Reading a FliJ Binder One Mutation at a Time

The target is the flagellar protein FliJ from Oceanobacillus, in a sequence that may cover only one domain of it. FliJ belongs to the machinery that exports flagellar parts. What follows is all computation: the structures are models, and each change in binding is predicted, not measured.

Target sequence: MNKVEALNKQISQIQEEQLAISKSFTEIDNEENELVEIMKRNRRLFDQLKYSWHKDRELSETFDNNKNELDHYTSKISEIIYQKRVELLKKKKTLHLSEEDLMYQRRLLHMEGK

The site lies on helical stretches of the target, roughly Glu31 to Trp53 and Leu59 to Ile80. Much of it is greasy, with Leu35, Ile38, Leu45, Phe46, Leu49, Phe63, Leu70 and Ile77 among its residues. Charged and polar groups such as Glu31, Arg41, Asn42 and Asp56 are mixed in.

The binder is a 65-residue minibinder that meets this surface with two helices. In the starting model, helix 1 uses Lys9, Ile13, Leu16, Gln20, Leu23, Tyr24 and Ile27, while helix 2 contributes a row from Lys45 to Val63. This design is the first baseline, and each trial is compared with the best design so far.

Starting binder: MDEEKIKKKIEIIKILVDLQQELYEVIKKPPEESGGNGPPTSEFKREAKEIMKKIIESFKILVLL

Is Lys49Leu, in helix 2, a mutation to regret ordering, binding-wise? No, it is predicted to improve binding, and it joins the baseline. Lys49 lies against the target's Leu59 and Thr62. Leu49 keeps both neighbors and adds Phe63. A plausible reason is that a nonpolar side chain suits this greasy patch better than a charged one.

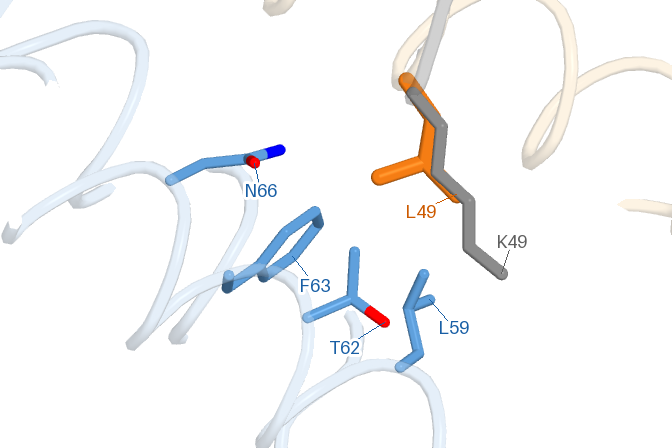
Lys49Leu beside the target's Leu59, Thr62, Phe63 and Asn66, with the old side chain in gray, the new one in orange and the target in blue. Dashes in these pictures mark polar contacts in a single prediction; the text counts only contacts that most of the models share.

Relative to the baseline, would Ile56Asp, also in helix 2, be expected to raise or lower binding? Lower it, and by a large margin, so the baseline stays. Ile56 nestles among the target's Asn66, Glu69, Leu70 and Tyr73. Asp56 holds none of them steadily, and the modelled binder shifts, losing the Lys9 salt bridge to the target's Glu31. Putting a negative charge in a mostly nonpolar spot, near Glu69, is the likely problem.

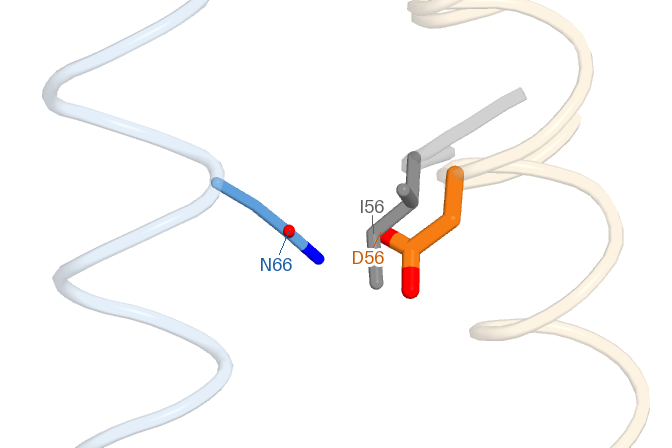
Ile56Asp near the target's Asn66, with the old binder laid onto the new pose.

Does Ala48Thr in helix 2 leave binding intact? Yes, and it is predicted to improve it, so Thr48 is carried forward. Ala48 touches the target's Leu49 and Trp53; Thr48 stays on Leu49 and reaches Phe63 instead of Trp53. The slightly larger side chain may fill the space better, though trading one aromatic neighbor for another doesn't fully explain the gain.

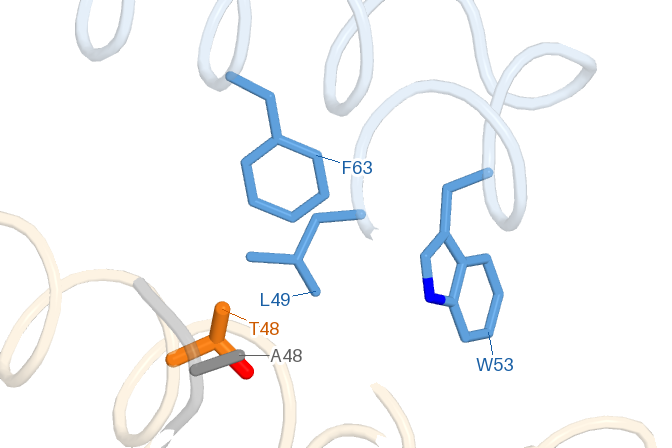
Ala48Thr with the target's Leu49, Trp53 and Phe63.

Could Gln20Tyr/Glu33Leu/Ile56Ala cost the binder some of its grip on the target? Yes, the predicted grip loosens severely, and the baseline is kept. Gln20, in helix 1, hydrogen-bonds to the backbone of the target's Ile38 and to Arg41 and Asn42. Tyr20 loses those bonds and lies on Phe46, Asn66 and Leu70 in a different pose. Ala56 loses all of Ile56's contacts, while loop residue 33 touches nothing before or after. Lost hydrogen bonds and lost nonpolar contact could both contribute, but the trial can't separate them.

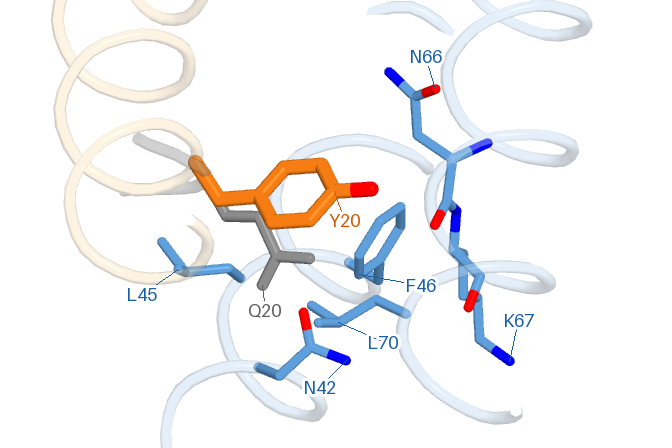
Gln20Tyr near the target's Asn42, Leu45, Phe46, Asn66, Lys67 and Leu70, with the old binder laid onto the new pose.

Were the binder to carry Lys60Arg, near the end of helix 2, how would it fare against the baseline? About on par, by prediction, so it isn't adopted. Lys60 rests on the target's Tyr73, and so does Arg60. Both side chains are long and positively charged, which probably makes them interchangeable here.

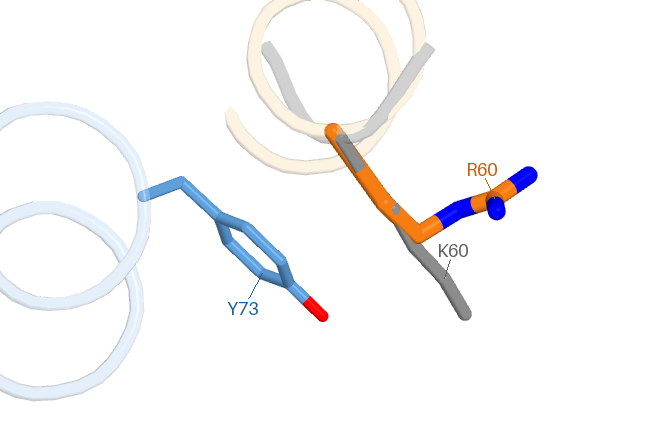
Lys60Arg beside the target's Tyr73.

Is Lys9Arg, early in helix 1, a mutation to regret? Not really; predicted binding is essentially unchanged, and the baseline stands. Either residue forms a salt bridge with the target's Glu31, and either sits uncomfortably close to the positive Lys84. With the charge preserved, both the benefit and the drawback likely remain.

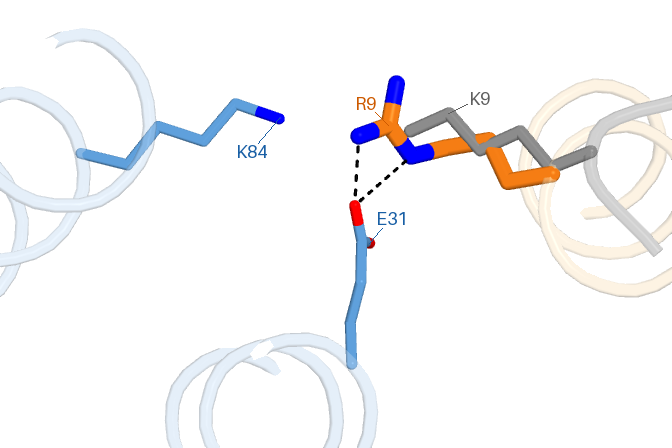
Lys9Arg between the target's Glu31 and Lys84.

Would Ile56Phe be expected to raise or lower binding? Lower it, again by a large margin, leaving the baseline in place. In the current baseline Ile56 touches the target's Phe46, Asn66, Glu69, Leu70 and Tyr73. With Phe56 the model never settles on a trustworthy placement, so its contacts can't be read. Phe is nonpolar too, so polarity isn't the issue; its bulk may be too much for this spot.

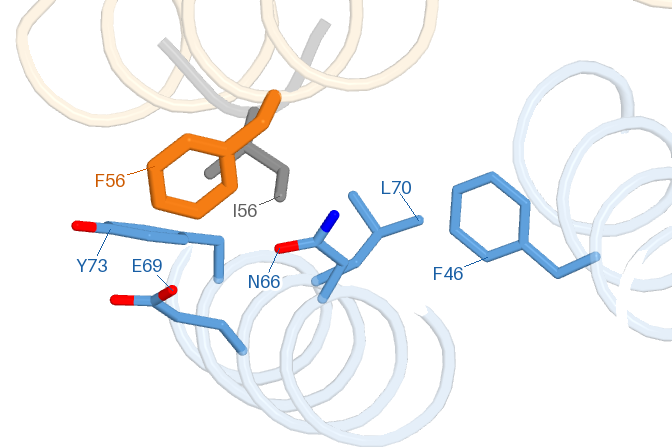
Ile56Phe with the target's Phe46, Asn66, Glu69, Leu70 and Tyr73.

Does Tyr24Gln in helix 1 leave binding intact? Yes, essentially untouched in the prediction, and the baseline doesn't change. Tyr24 lies on the target's Leu45, whereas Gln24 makes no steady contact. One modest contact at this position probably contributes little.

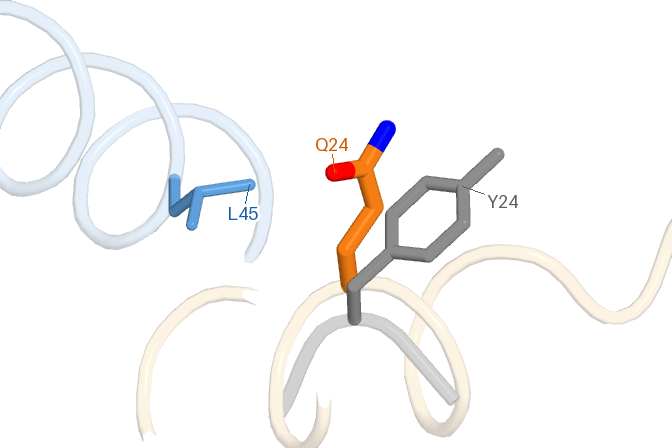
Tyr24Gln near the target's Leu45.

Could Met52Ser, in the middle of helix 2, cost the binder some of its grip? No, the grip is predicted to stay about as before, and Met52 remains in the baseline. That is surprising, because Met52 is packed against the target's Phe46, Leu49, Phe63 and Asn66, while Ser52 makes only faint contact there. Thr48 gains a hydrogen bond to the target's Trp53, but Leu23 loses Phe46 and Leu49. The contacts don't account for the even result.

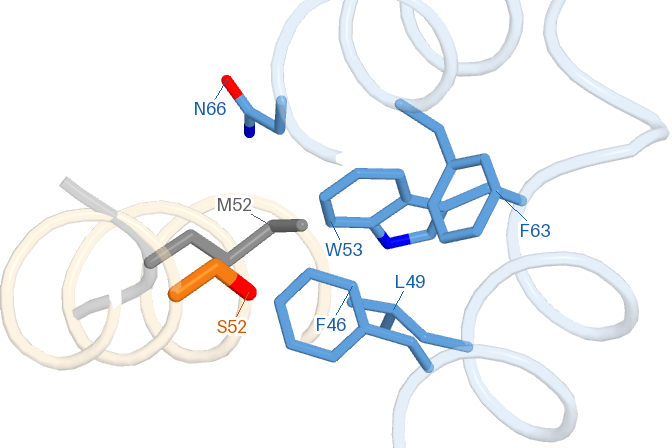
Met52Ser with the target's Phe46, Leu49, Trp53, Phe63 and Asn66.

Were the binder to carry Glu33Asp, in the loop between the helices, how would it fare? Likely on par with the baseline, which is retained. Neither side chain makes steady contact with the target, and both are negatively charged, so little reason for a change is visible.

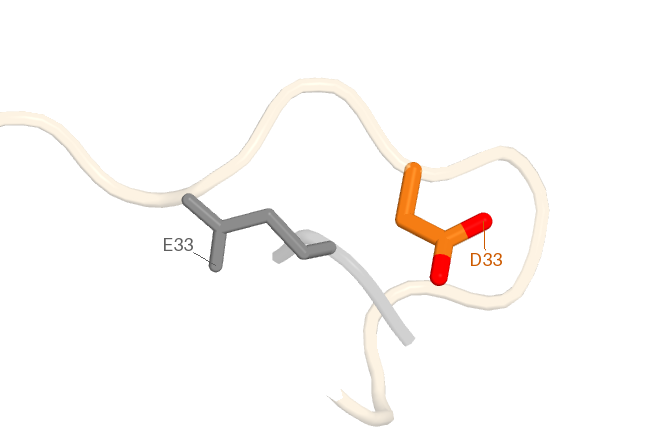
Glu33Asp in the loop, with the old binder laid onto the new pose and no target residue close enough to draw.

Is Ile13Met/Val17Ala/Phe59Ala a combination to regret? Not really; predicted binding is about the same, and the baseline holds. In helix 1, Met13 keeps Ile13's contacts with the target's Glu34, Leu35 and Ile38, and Ala17 only grazes Ile38. In helix 2, Phe59 covers Ile38, Met39, Asn42, Leu70, Thr74 and Ile77, while Ala59 makes only slight contact. Losing so much aromatic surface might be expected to hurt. Small shifts nearby, such as Ile55 reaching Leu70, may compensate, but the trial doesn't show that.

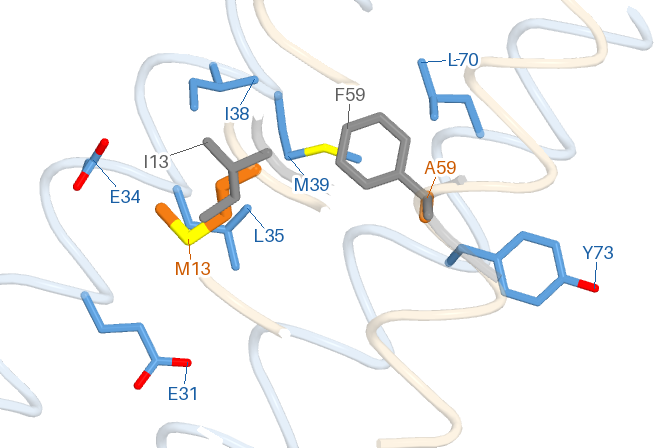
Phe59Ala and Ile13Met with the target's Glu31, Glu34, Leu35, Ile38, Met39, Leu70 and Tyr73.

Would Leu16Val/Asn37Asp/Met52Ile raise or lower binding? Neither; the prediction is roughly level, and the baseline carries on. Val16 still meets the target's Ile38 from helix 1, and residue 37, in the loop, has no steady contact either way. Ile52 keeps Phe46, Phe63 and Asn66 but drops Leu49. All the interface swaps remain nonpolar, which may be why little changes.

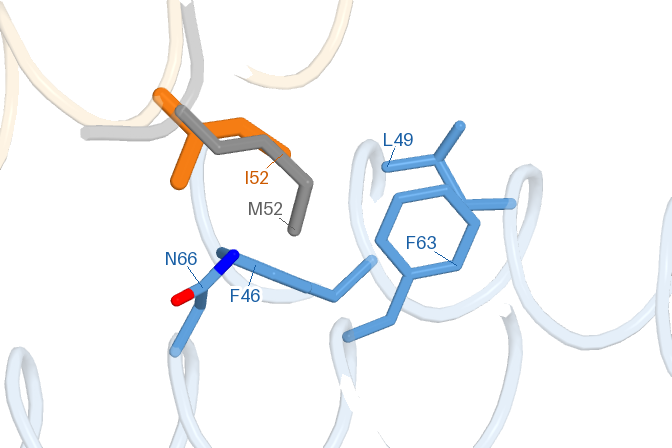
Met52Ile with the target's Phe46, Leu49, Phe63 and Asn66.

Does Lys45Arg, at the start of helix 2's contact row, leave binding intact? Yes, it is predicted to be essentially untouched, and Lys45 stays. Lys45 lies against the target's Leu59. Arg45 does the same and adds a salt bridge with Asp56, yet the prediction doesn't reward it. Such a bridge, probably exposed to water, may be worth little.

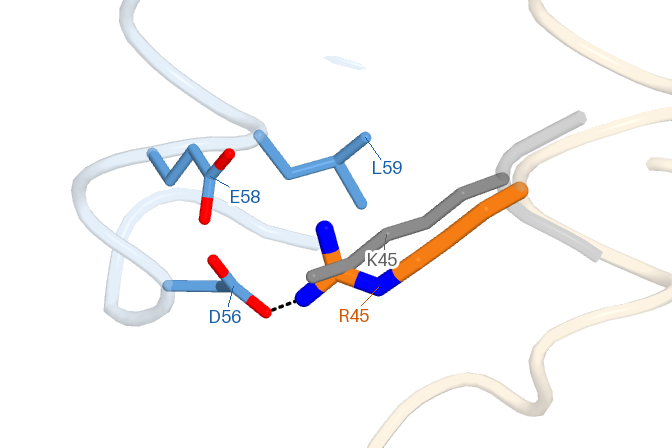
Lys45Arg near the target's Asp56, Glu58 and Leu59.

Could Lys9Arg/Thr41Ile/Phe59Met cost the binder some of its grip? No, the predicted grip tightens, and all three mutations enter the baseline. Arg9 keeps the salt bridge with the target's Glu31 and is no longer close to Lys84. Thr41, in helix 2, has no steady contact, but Ile41 lies on Trp53, a sensible nonpolar pairing. Met59 keeps only Ile77 of Phe59's many neighbors. Lys9Arg alone made no clear difference earlier, yet the gain still can't be assigned to any one mutation.

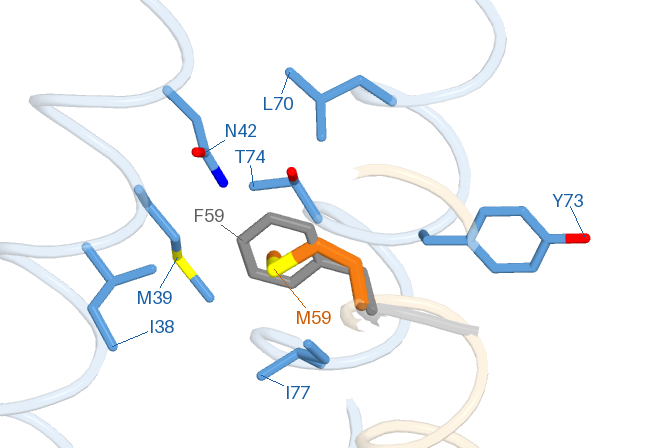
Phe59Met with the target's Ile38, Met39, Asn42, Leu70, Tyr73, Thr74 and Ile77.

Were the binder to carry Ile13Phe/Lys60Arg/Ile61Glu, how would it fare against this new baseline? Likely on par, so nothing is adopted. Phe13 keeps the target's Leu35 and Ile38 and adds Glu31 and Glu34. Arg60 stays on Tyr73, and residue 61, in helix 2, has no steady contact before or after. The added neighbors of Phe13 are charged, which may limit what an aromatic ring gains from them.

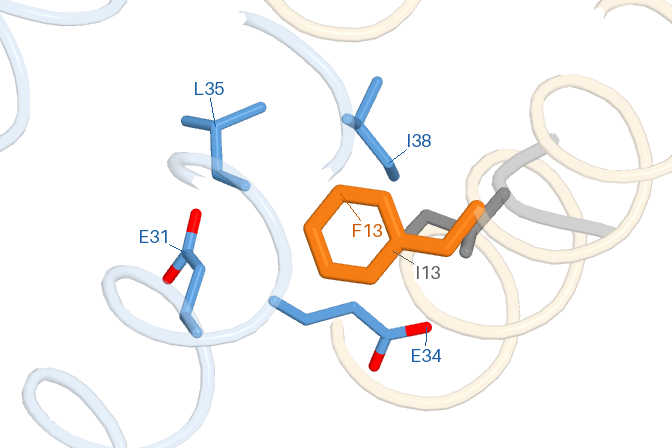
Ile13Phe with the target's Glu31, Glu34, Leu35 and Ile38.

Is Lys60Arg, now tried alone on the updated baseline, one to regret? Not really; predicted binding is again about the same, and Lys60 stays. Both versions lie on the target's Tyr73, and the shared positive charge remains the simplest explanation.

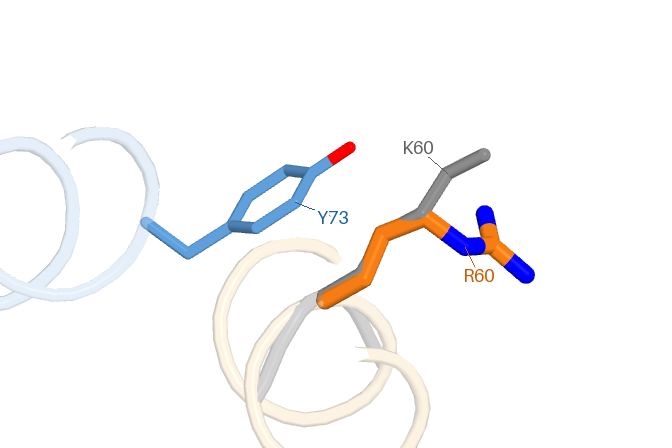
Lys60Arg beside the target's Tyr73, on the updated baseline.

Would Leu16Tyr/Phe44Ile/Ile55Tyr be expected to raise or lower binding? Lower it, by a large margin, and the baseline is unchanged. Before the mutations, Leu16 touches the target's Ile38, while in helix 2 Phe44 touches Trp53 and Ile55 touches Phe46. Afterward the model gives no placement reliable enough to read. Two larger, more polar Tyr side chains may fit poorly, but the three mutations can't be told apart.

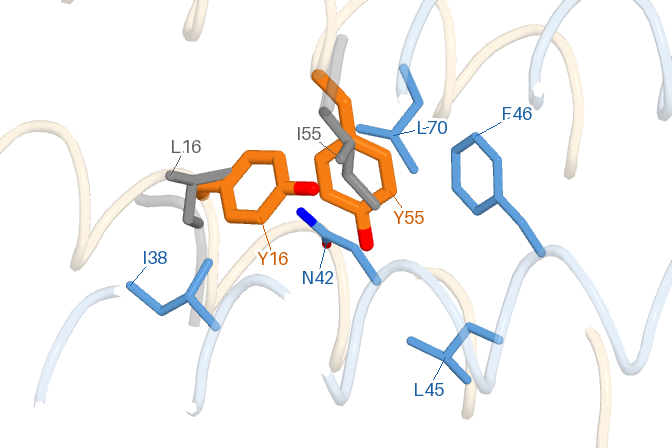
Leu16Tyr and Ile55Tyr near the target's Ile38, Asn42, Leu45, Phe46 and Leu70, with the variant laid onto the earlier design's pose.

The overall best is therefore the starting design plus Lys9Arg, Thr41Ile, Ala48Thr, Lys49Leu and Phe59Met. It is predicted to bind far better than the start, with a confidently modelled interface.

Final binder: MDEEKIKKRIEIIKILVDLQQELYEVIKKPPEESGGNGPPISEFKRETLEIMKKIIESMKILVLL

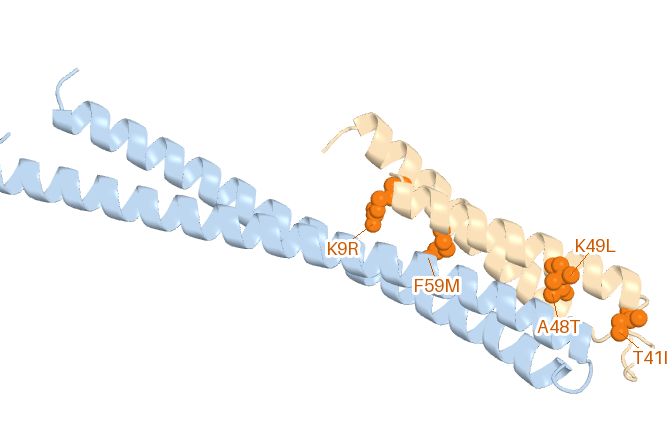
The whole final complex, with the target in pale blue, the binder in pale orange and the side chains that differ from the start as orange spheres.

What does this target want from a binder? Above all, the predictions favor keeping Ile56 in the pocket formed by Phe46, Asn66, Glu69, Leu70 and Tyr73. Asp and Phe each fail there on their own, and Ala fails in company, so a mid-sized nonpolar side chain looks best. Next to it, Leu49 and Thr48 are favored against Leu49, Thr62 and Phe63 of the target; each helped as a single mutation.

Along helix 1, Gln20 is worth keeping for its hydrogen bonds around Ile38, Arg41 and Asn42, though its replacement was tested only alongside others. Position 16 tolerates Leu or Val against Ile38, while Tyr there is suspect but not proven guilty. Position 9 wants a positive charge facing Glu31, and Lys or Arg will do. The same two are interchangeable at 45 and 60.

Some positions are more forgiving than their contacts suggest: 24 accepts Gln, 52 accepts Ser, and 13 accepts Met or Phe within combinations. Ile41 against Trp53 and Met59 against Ile77 belong to a favored set, but their separate value remains open. The main things to avoid are charge or extra bulk at position 56, and the assumption that every added contact, or even a new salt bridge, improves predicted binding.